Side-chain replacements in a nanobody designed against a bacterial DUF4258 protein

The target was a bacterial DUF4258 domain-containing protein: MLSSLLKAKSLIHFDFYQDGDSGKRHIAKHNVTLEEINEFFNDSVFFEKQRQDKSFIAYSRLKSGRCLKVIYRKLSKANYFIITAFDLEDLYMIQLLDKEIQ

The starting binder was a 124-residue nanobody (VHH): QVQLQESGGGLEQAGDSLRLSCAASGLTLSNYVVGWFRQAPGKEREFVAYILPRDGSTYYTNSVKGRFTISRDNAKNTVYLQMNSLKPEDTAVYYCARYDLVRTGRVVTIYEYWGQGTQVTVSS

Computed backbone of the complex, before any changes:
């Protein structure tokens, strides 16, 4: 019981979509690092919505000030498959993040 | 079941004005982020304007600043988009949307609710 409750606060782990051409993680095309993904999901407050294909979109601002958009699937409660991630450029969503994530 | 109902679309000439309305029943719109979006044929739906809950702060996409005004009438539970100096590139289906933001721990889940859309056509 107690051990299970402590594990309920465990970190989310990640698998990544890889480009067939390069064999690198797709997120590397946008200069997004593993450390940034880990911060995004495990250390920040983030917006999340589910798409019709059951994938998810999430938005957040990192401590560096970088705003990211991340597209992923949930393989389990604690394991996410990251499809892509890149800079959030939608100014209205950035403003909404700053107003609602404090 | 709550629905957003847009009205006020039509055919206009460039330079004309048009006011769109978004009415709701079953909820108080002033408690939500409410926005207008538009979708031209063959294009993705794009943001036009939103109005924040309570204090009514507004934000606009650059292409409509100075021409469009979003406003809210709390007594009528209605959000408006006043569109002045219409251009042919404003031609689109205009959608009203509201966002419900539900926080659980680190996750703020976005629930989007959309109206049916109203067609605006601007001829040159």
């Amino acid at each position: 019981m107690l051990s299970s409750l402590l594990k309920a606060k465990s970190l989310i782990h990640f698998d990544f979509y890889q480009d067939g051409d390069s064999g690198k993680r797709h997120i590397a095309k946008h200069n997004v690092t593993l450390e940034e993904i880990n911060e995004f999901f495990n250390d920040s407050v983030f917006f999340e919505k589910q798409r019709q294909d059951k994938s998810f979109i999430a938005y957040s601002r990192l401590k560096s000030g970088r705003c990211l958009k991340v597209i992923y699937r949930k393989l389990s409660k604690a394991n996410y498959f990251i499809i892509t991630a890149f800079d959030l450029e939608d100014l209205y969503m950035i403003q909404l993040l700053d107003k609602e994530i404090q | 079941q709550v629905q957003l109902q847009e009205s006020g679309g039509g055919l206009e000439q460039a330079g004309d004005s048009l006011r769109l309305s978004c009415a709701a029943s079953g909820l108080t719109l002033s408690n939500y982020v409410v926005g207008w979006f538009r979708q031209a044929p063959g294009k993705e739906r794009e943001f036009v304007a939103y109005i924040l809950p309570r204090d009514g702060s507004t934000y606009y996409t650059n292409s409509v600043k100075g021409r469009f005004t979003i406003s809210r009438d709390n007594a009528k539970n209605t959000v408006y988009l006043q569109m002045n100096s219409l251009k042919p590139e404003d031609t689109a289906v205009y959608y009203c949307a509201r966002y419900d933001l539900v926080r659980t721990g680190r996750v703020v889940t976005i629930y989007e609710y959309w109206g049916q859309g109203t067609q605006v056509t601007v001829s040159s």

The site combined a target strand, Phe46 to Lys49, with a helical stretch from Leu91 to Ile101. The binder's CDR3 ran along the strand, with Arg106, Val108 and Ile110 making backbone hydrogen bonds to target Phe46 and Glu48. Binder Phe37, Phe47, Tyr50 and Tyr59 gathered around Tyr92 of the target helix. Numbering is sequential along each chain and follows no antibody scheme.

All structures and binding effects described here were predicted by computation, and none was measured. Each round altered the incumbent, the best design up to that point, and was compared with it.

1. Y99S, in CDR3, was predicted to be strongly deleterious. Binder Tyr99 had packed against Leu96 of the target helix, whereas the serine variant could not be placed on the target with confidence. A small polar side chain probably could not replace the nonpolar surface of the ring. The starting design remained the incumbent.

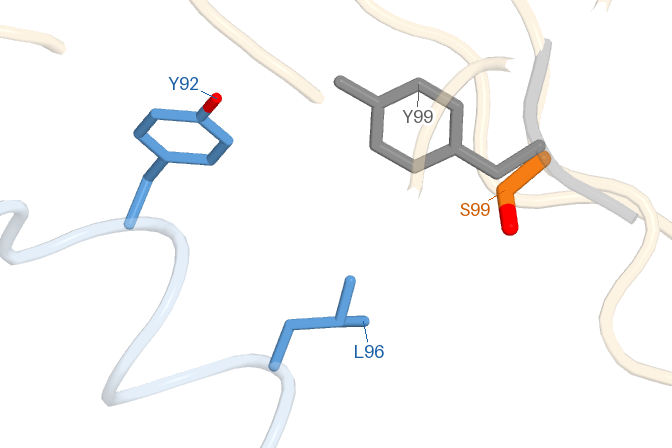
Y99S laid onto the incumbent's pose near target Tyr92 and Leu96, with the old side chain gray, the new one orange and target residues blue, as in all close-ups. Only one of the repeated predictions is pictured each time, with dashes for its possible hydrogen bonds; the description keeps to bonds found in a majority of the models.

2. With Y50D, in CDR2, predicted binding was weaker. Binder Tyr50 had rested on target Tyr92 and hydrogen-bonded to Gln95. Aspartate still touched Tyr92 but lost the hydrogen bond, and binder Tyr59 lost its packing on target Leu91 and Tyr92. A short, charged side chain appeared ill suited to this aromatic cluster, and the replacement was dropped.

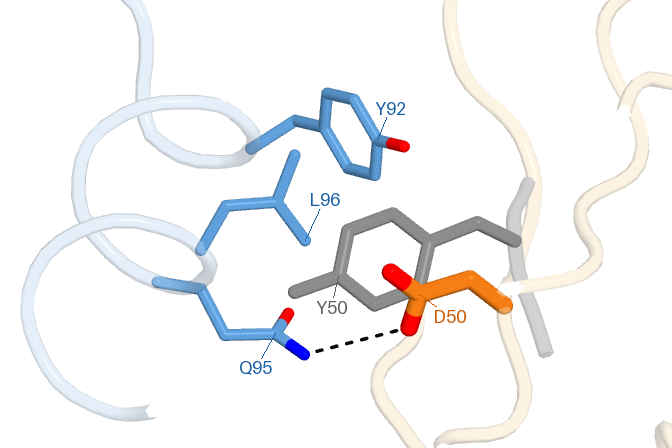
Y50D with target Tyr92, Gln95 and Leu96.

3. Y99R, R106Y and I110N together were predicted to diminish binding severely. Besides the contact of binder Tyr99 with target Leu96, they affected Arg106, which had lain along target Asn42 to Ser44, and Ile110, which had packed on target Phe47 and Tyr59. No reliable binding arrangement emerged, and the loss could not be assigned to one replacement. None was kept.

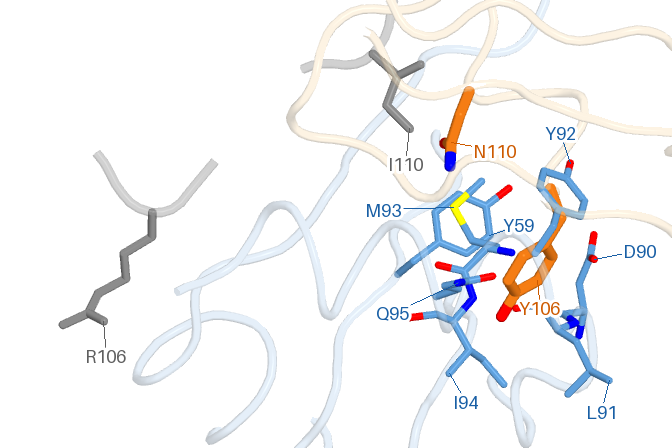
R106Y and I110N laid onto the incumbent's pose, with target Tyr59 and Asp90 to Gln95.

4. L101F, in CDR3, was predicted to be beneficial. Leucine had packed only on target Glu100, while phenylalanine also reached target Phe47, plausibly because its larger ring spanned the gap between helix and strand. Binder Tyr50 gained contact with target Leu96, and Tyr99 and Ile110 with target Met93, although binder Tyr59 left target Leu91. This variant became the incumbent.

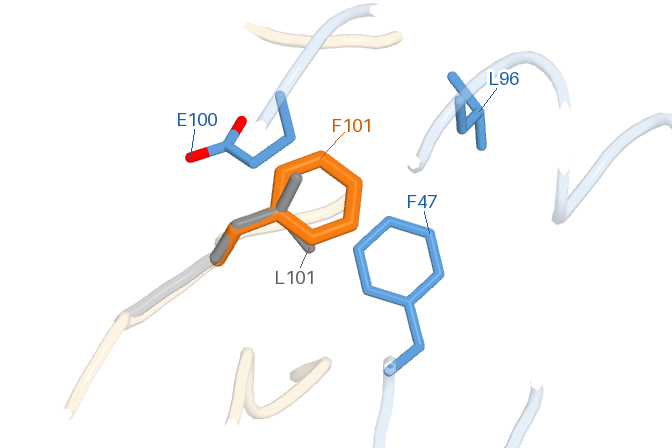
L101F with target Phe47, Leu96 and Glu100.

5. Predicted affinity was lower with V108T. Like valine, threonine made backbone hydrogen bonds to target Phe46 and Glu48 and packed on target Phe47. Elsewhere, binder Ile110 gained contact with target Tyr59, but Phe37 lost target Tyr92, and Tyr99 lost target Met93 and Leu96. Since the two side chains are similar in shape, the likely cost was a hydroxyl group in nonpolar surroundings. Valine was retained.

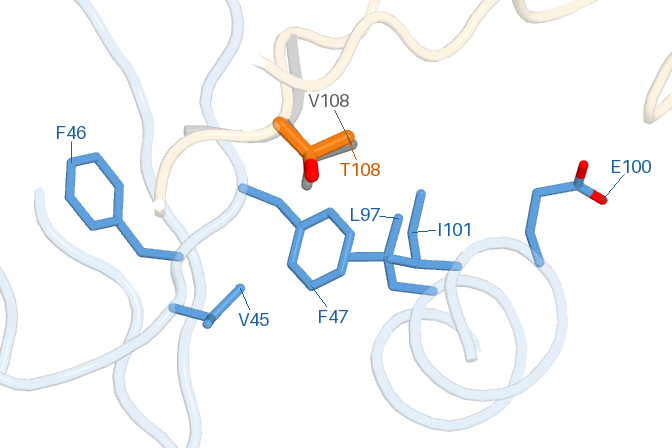
V108T with target Val45, Phe46, Phe47, Leu97, Glu100 and Ile101.

6. The combination of Y50K, S57T and Y99L was predicted to be harmful. Binder Lys50 kept the tyrosine's contact with target Tyr92 but not with Leu96, Leu99 made no lasting target contact, and position 57 made none before or after. Binder Phe101 picked up target Leu96, while Val33, Phe37 and Ile110 lost packing on the helix. Removing the aromatic rings was a plausible cause, though neither change was isolated. The incumbent stood.

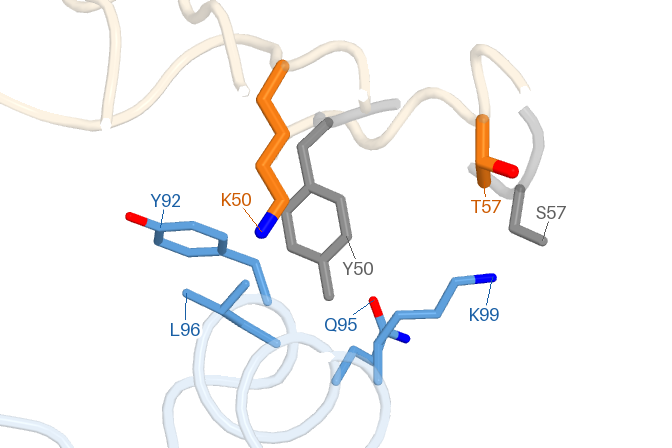
Y50K and S57T with target Tyr92, Gln95, Leu96 and Lys99.

7. V102K, V108I and I110L, all in CDR3, were jointly predicted to boost binding. Binder Ile108 added packing on target Val45 to the contacts valine had made. Leu110 kept the backbone bond to target Glu48 and the contact with Met93, exchanging target Phe47 for Lys49, and Phe101 gained target Leu96. Position 102 had no consistent target contact in either form. Fuller hydrophobic packing may have explained the gain, but the contributions were not separated. All three entered the incumbent.

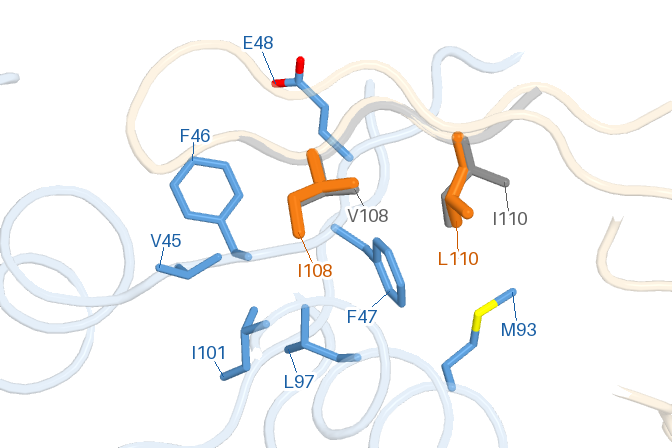
V108I and I110L with target Val45 to Glu48, Met93, Leu97 and Ile101.

8. Predicted binding was far weaker with F101Q, R106P and E112I, and the complex could not be modelled confidently. Binder Phe101 had bridged target Phe47, Leu96 and Glu100, Arg106 had lain along target Asn42 to Phe46, and Glu112 had formed a salt bridge with target Lys49. Proline lacks a backbone NH and may have disturbed the strand pairing, but either of the other changes could also have been responsible. The set was discarded.

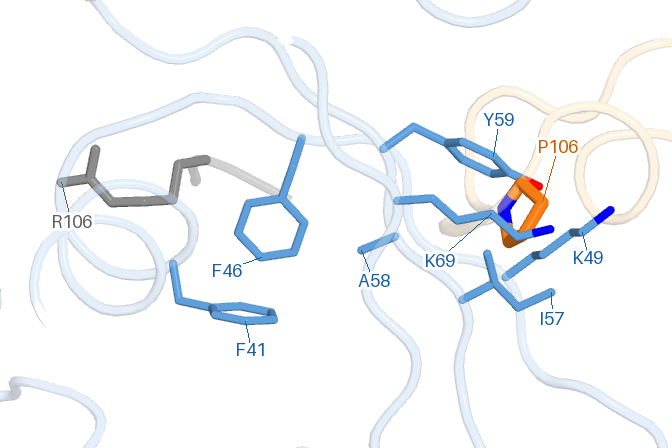
R106P laid onto the incumbent's pose, with target residues including Phe41, Phe46, Lys49 and Tyr59.

9. E112T alone was predicted to be deleterious. Binder Glu112 had both packed against target Lys49 and formed a salt bridge with it, whereas the shorter, uncharged threonine only grazed that lysine. Binder Tyr99 also lost contact with target Met93. The result suggested that the charge pair contributed to the interface, and glutamate stayed.

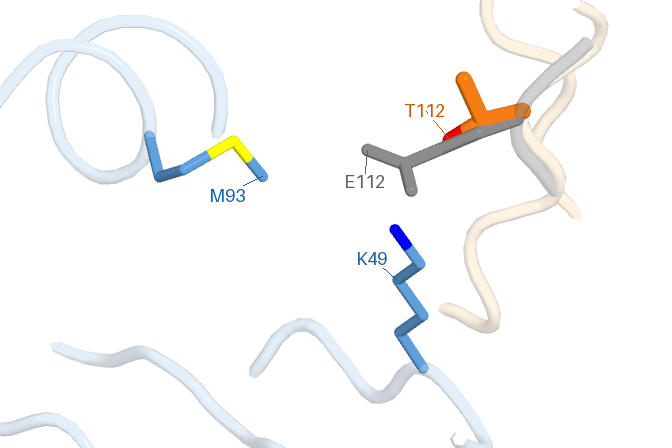
E112T with target Lys49 and Met93.

10. V107D was predicted to diminish binding sharply. Binder Val107 had packed on target Phe46 and Glu48, and the aspartate variant yielded no dependable model of the complex. A carboxylate there would probably face both a nonpolar ring and a like charge, and aspartate also favors strand conformations less than valine does. The incumbent was unchanged.

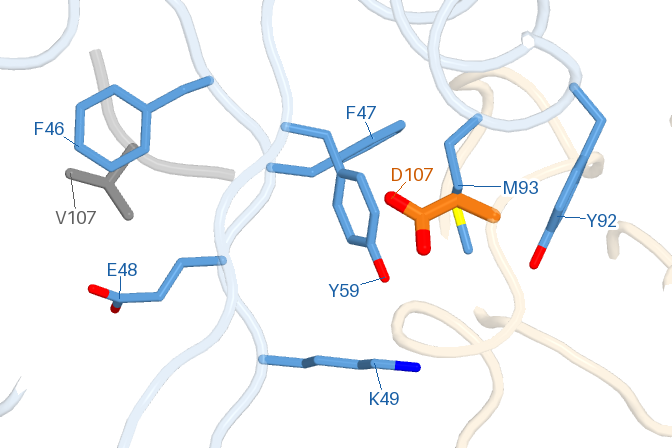
V107D laid onto the incumbent's pose, with target Phe46 to Lys49, Tyr59, Tyr92 and Met93.

11. T109S was predicted to be neutral. Threonine and serine at this binder position each made only marginal contact with target Glu48, so the lost methyl group appeared to matter little. The replacement was not adopted in this round.

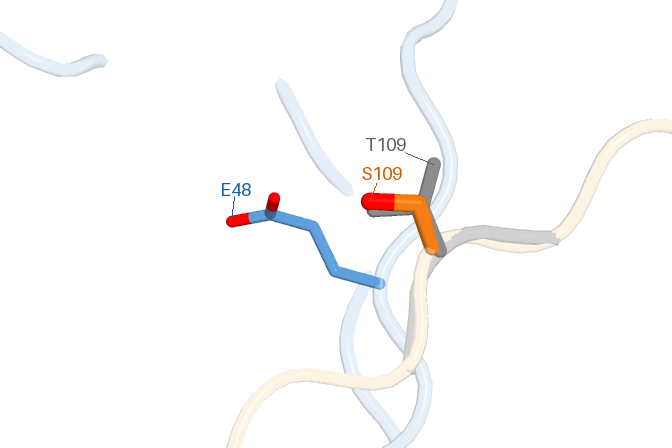
T109S with target Glu48.

12. Taken together, F101L, T109S and Y111D were predicted to be harmless, leaving affinity about the same. Binder Leu101 packed on target Phe47 and Glu100 but lost the ring's contact with Leu96. Ser109 again skimmed target Glu48, and position 111 had no stable target contact as tyrosine or aspartate. Unlike in round 4, leucine reached target Phe47 here, which may explain why its return was tolerated, although Y111D could have masked a cost. The incumbent was retained.

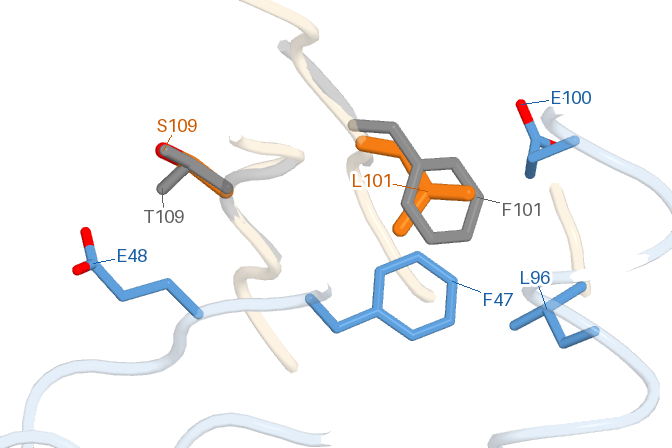
F101L and T109S with target Phe47, Glu48, Leu96 and Glu100.

13. With V33I, R103S and L110K, predicted affinity was much lower. Binder Val33, in CDR1, had packed on target Leu96, Arg103 on target Val45, and Leu110 on target Lys49 and Met93. The variant's position on the target was uncertain. A lysine at 110 might have been repelled by target Lys49 and poorly accommodated beside Met93, but it was not tested alone. None of the three was carried forward.

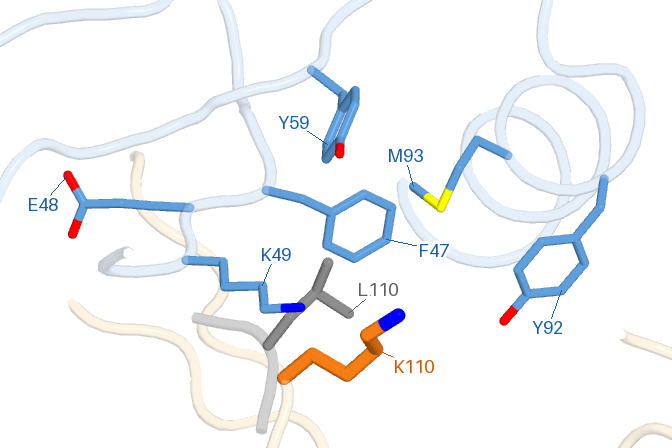
L110K with target Phe47, Glu48, Lys49, Tyr59, Tyr92 and Met93.

14. V34T, P53A and T109S were predicted to be helpful as a group. Binder positions 34 and 53 had no persistent target contact before or after, and 109 still only brushed target Glu48. The gains lay elsewhere: binder Asn31 hydrogen-bonded to target Glu100, while Arg54 formed a salt bridge with Glu100 and a hydrogen bond to the backbone of target Lys99. Binder Tyr50 lost a hydrogen bond to the backbone of target Leu96, Tyr99 lost its packing on Leu96, and Leu110 left target Met93. Because T109S alone had been neutral, V34T or P53A may have acted indirectly by repositioning CDR1 and CDR2. The variant became the incumbent.

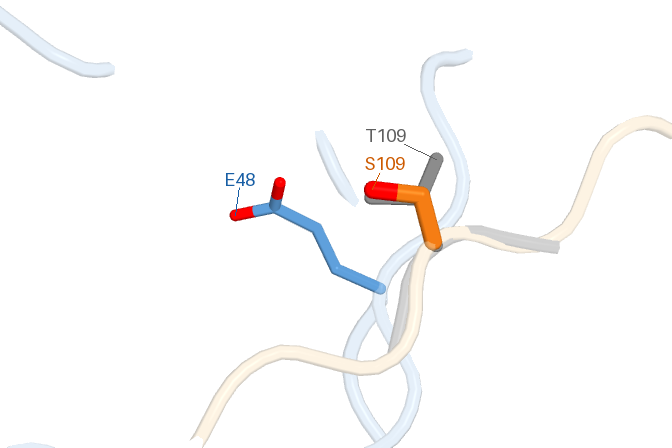
T109S with target Glu48.

15. Y99T was predicted to be very harmful. Binder Tyr99 had been packing on target Met93, and with threonine no trustworthy complex was obtained. This echoed the serine result and again suggested that a small hydroxyl-bearing side chain could not fill the space against the helix. Tyrosine was kept.

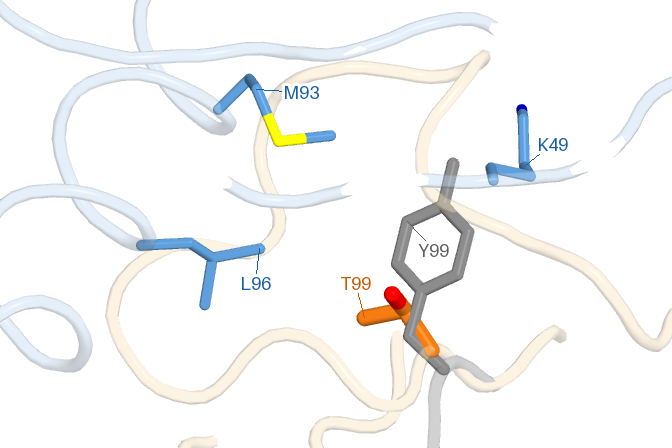
Y99T laid onto the incumbent's pose, with target Lys49, Met93 and Leu96.

16. R54L, R103F and L110V made predicted binding much weaker. Binder Leu54 lost the arginine's bonds to target Lys99 and Glu100, and Phe103 gave up target Val45 for a glancing contact with Glu100. Val110 kept the backbone bond to target Glu48 and still packed on target Phe47. Binder Asp55 also lost its salt bridge to target Lys99, Tyr99 left target Met93, and Arg106 no longer packed on target Phe46. Loss of the CDR2 charge pairs was a likely contributor, though not an isolated one. The set was rejected.

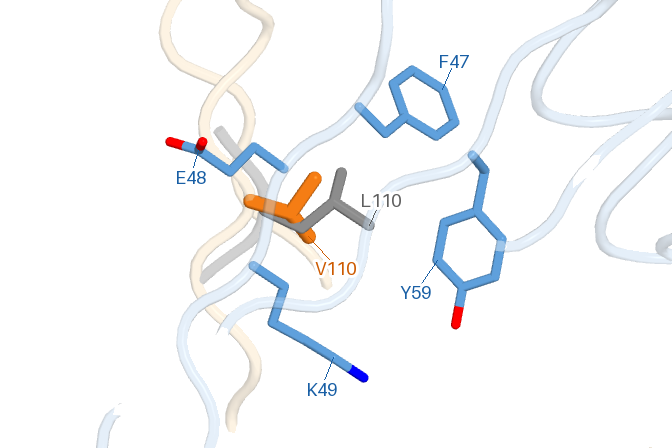
L110V with target Phe47, Glu48, Lys49 and Tyr59.

17. D55Y, I108F and S109K were together predicted to diminish binding. Binder Tyr55 lost the aspartate's salt bridge to target Lys99. Phe108 preserved the backbone pairing and the packing on target Val45 and Phe47 but lost Glu100, and Lys109 remained at the fringe of target Glu48. Binder Arg54 also lost its hydrogen bond to target Lys99, and Arg103 left target Val45. Either the missing charge or the bulkier ring could have accounted for the decline. The incumbent stayed in place.

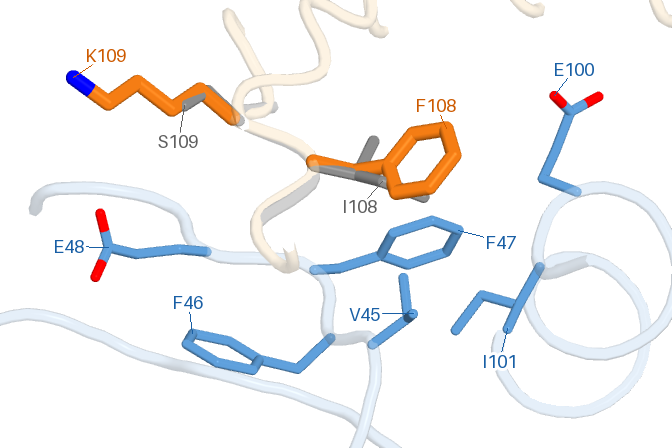
I108F and S109K with target Val45 to Glu48, Glu100 and Ile101.

The best design overall came from round 14 and carried V34T, P53A, L101F, V102K, V108I, T109S and I110L. Its interface was modelled with confidence, and its predicted binding was far stronger than that of the starting design.

Final sequence: QVQLQESGGGLEQAGDSLRLSCAASGLTLSNYVTGWFRQAPGKEREFVAYILARDGSTYYTNSVKGRFTISRDNAKNTVYLQMNSLKPEDTAVYYCARYDFKRTGRVISLYEYWGQGTQVTVSS

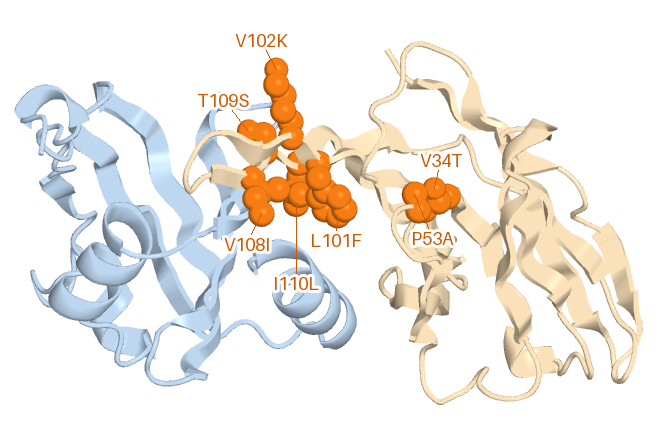
The whole final complex, with the target pale blue, the binder pale orange and side chains that differ from the start as orange spheres.

The predictions favored a binder whose CDR3 paired with the target strand at Phe46 and Glu48 and presented nonpolar side chains along it: valine at 107, isoleucine at 108 and leucine at 110, the last two adopted together. Against the target helix at Tyr92, Met93 and Leu96, they favored tyrosines at binder positions 50 and 99, with Phe37, Phe47 and Tyr59 completing the aromatic cluster. Binder position 101 suited a hydrophobic residue that reached target Phe47, a role filled by phenylalanine and, in one later variant, by leucine.

Around this core, the models favored complementary charges: binder Glu112 opposite target Lys49 and, on evidence from combined replacements only, Arg54 opposite target Glu100 and Asp55 opposite target Lys99. Binder Arg106 lay along target Asn42 to Phe46 but was never replaced alone, while positions 102, 109 and 111 appeared more permissive. The clearest changes to avoid were a small polar residue at binder position 99, aspartate at 107 or 50, a hydroxyl group at 108, and loss of the acidic side chain at 112.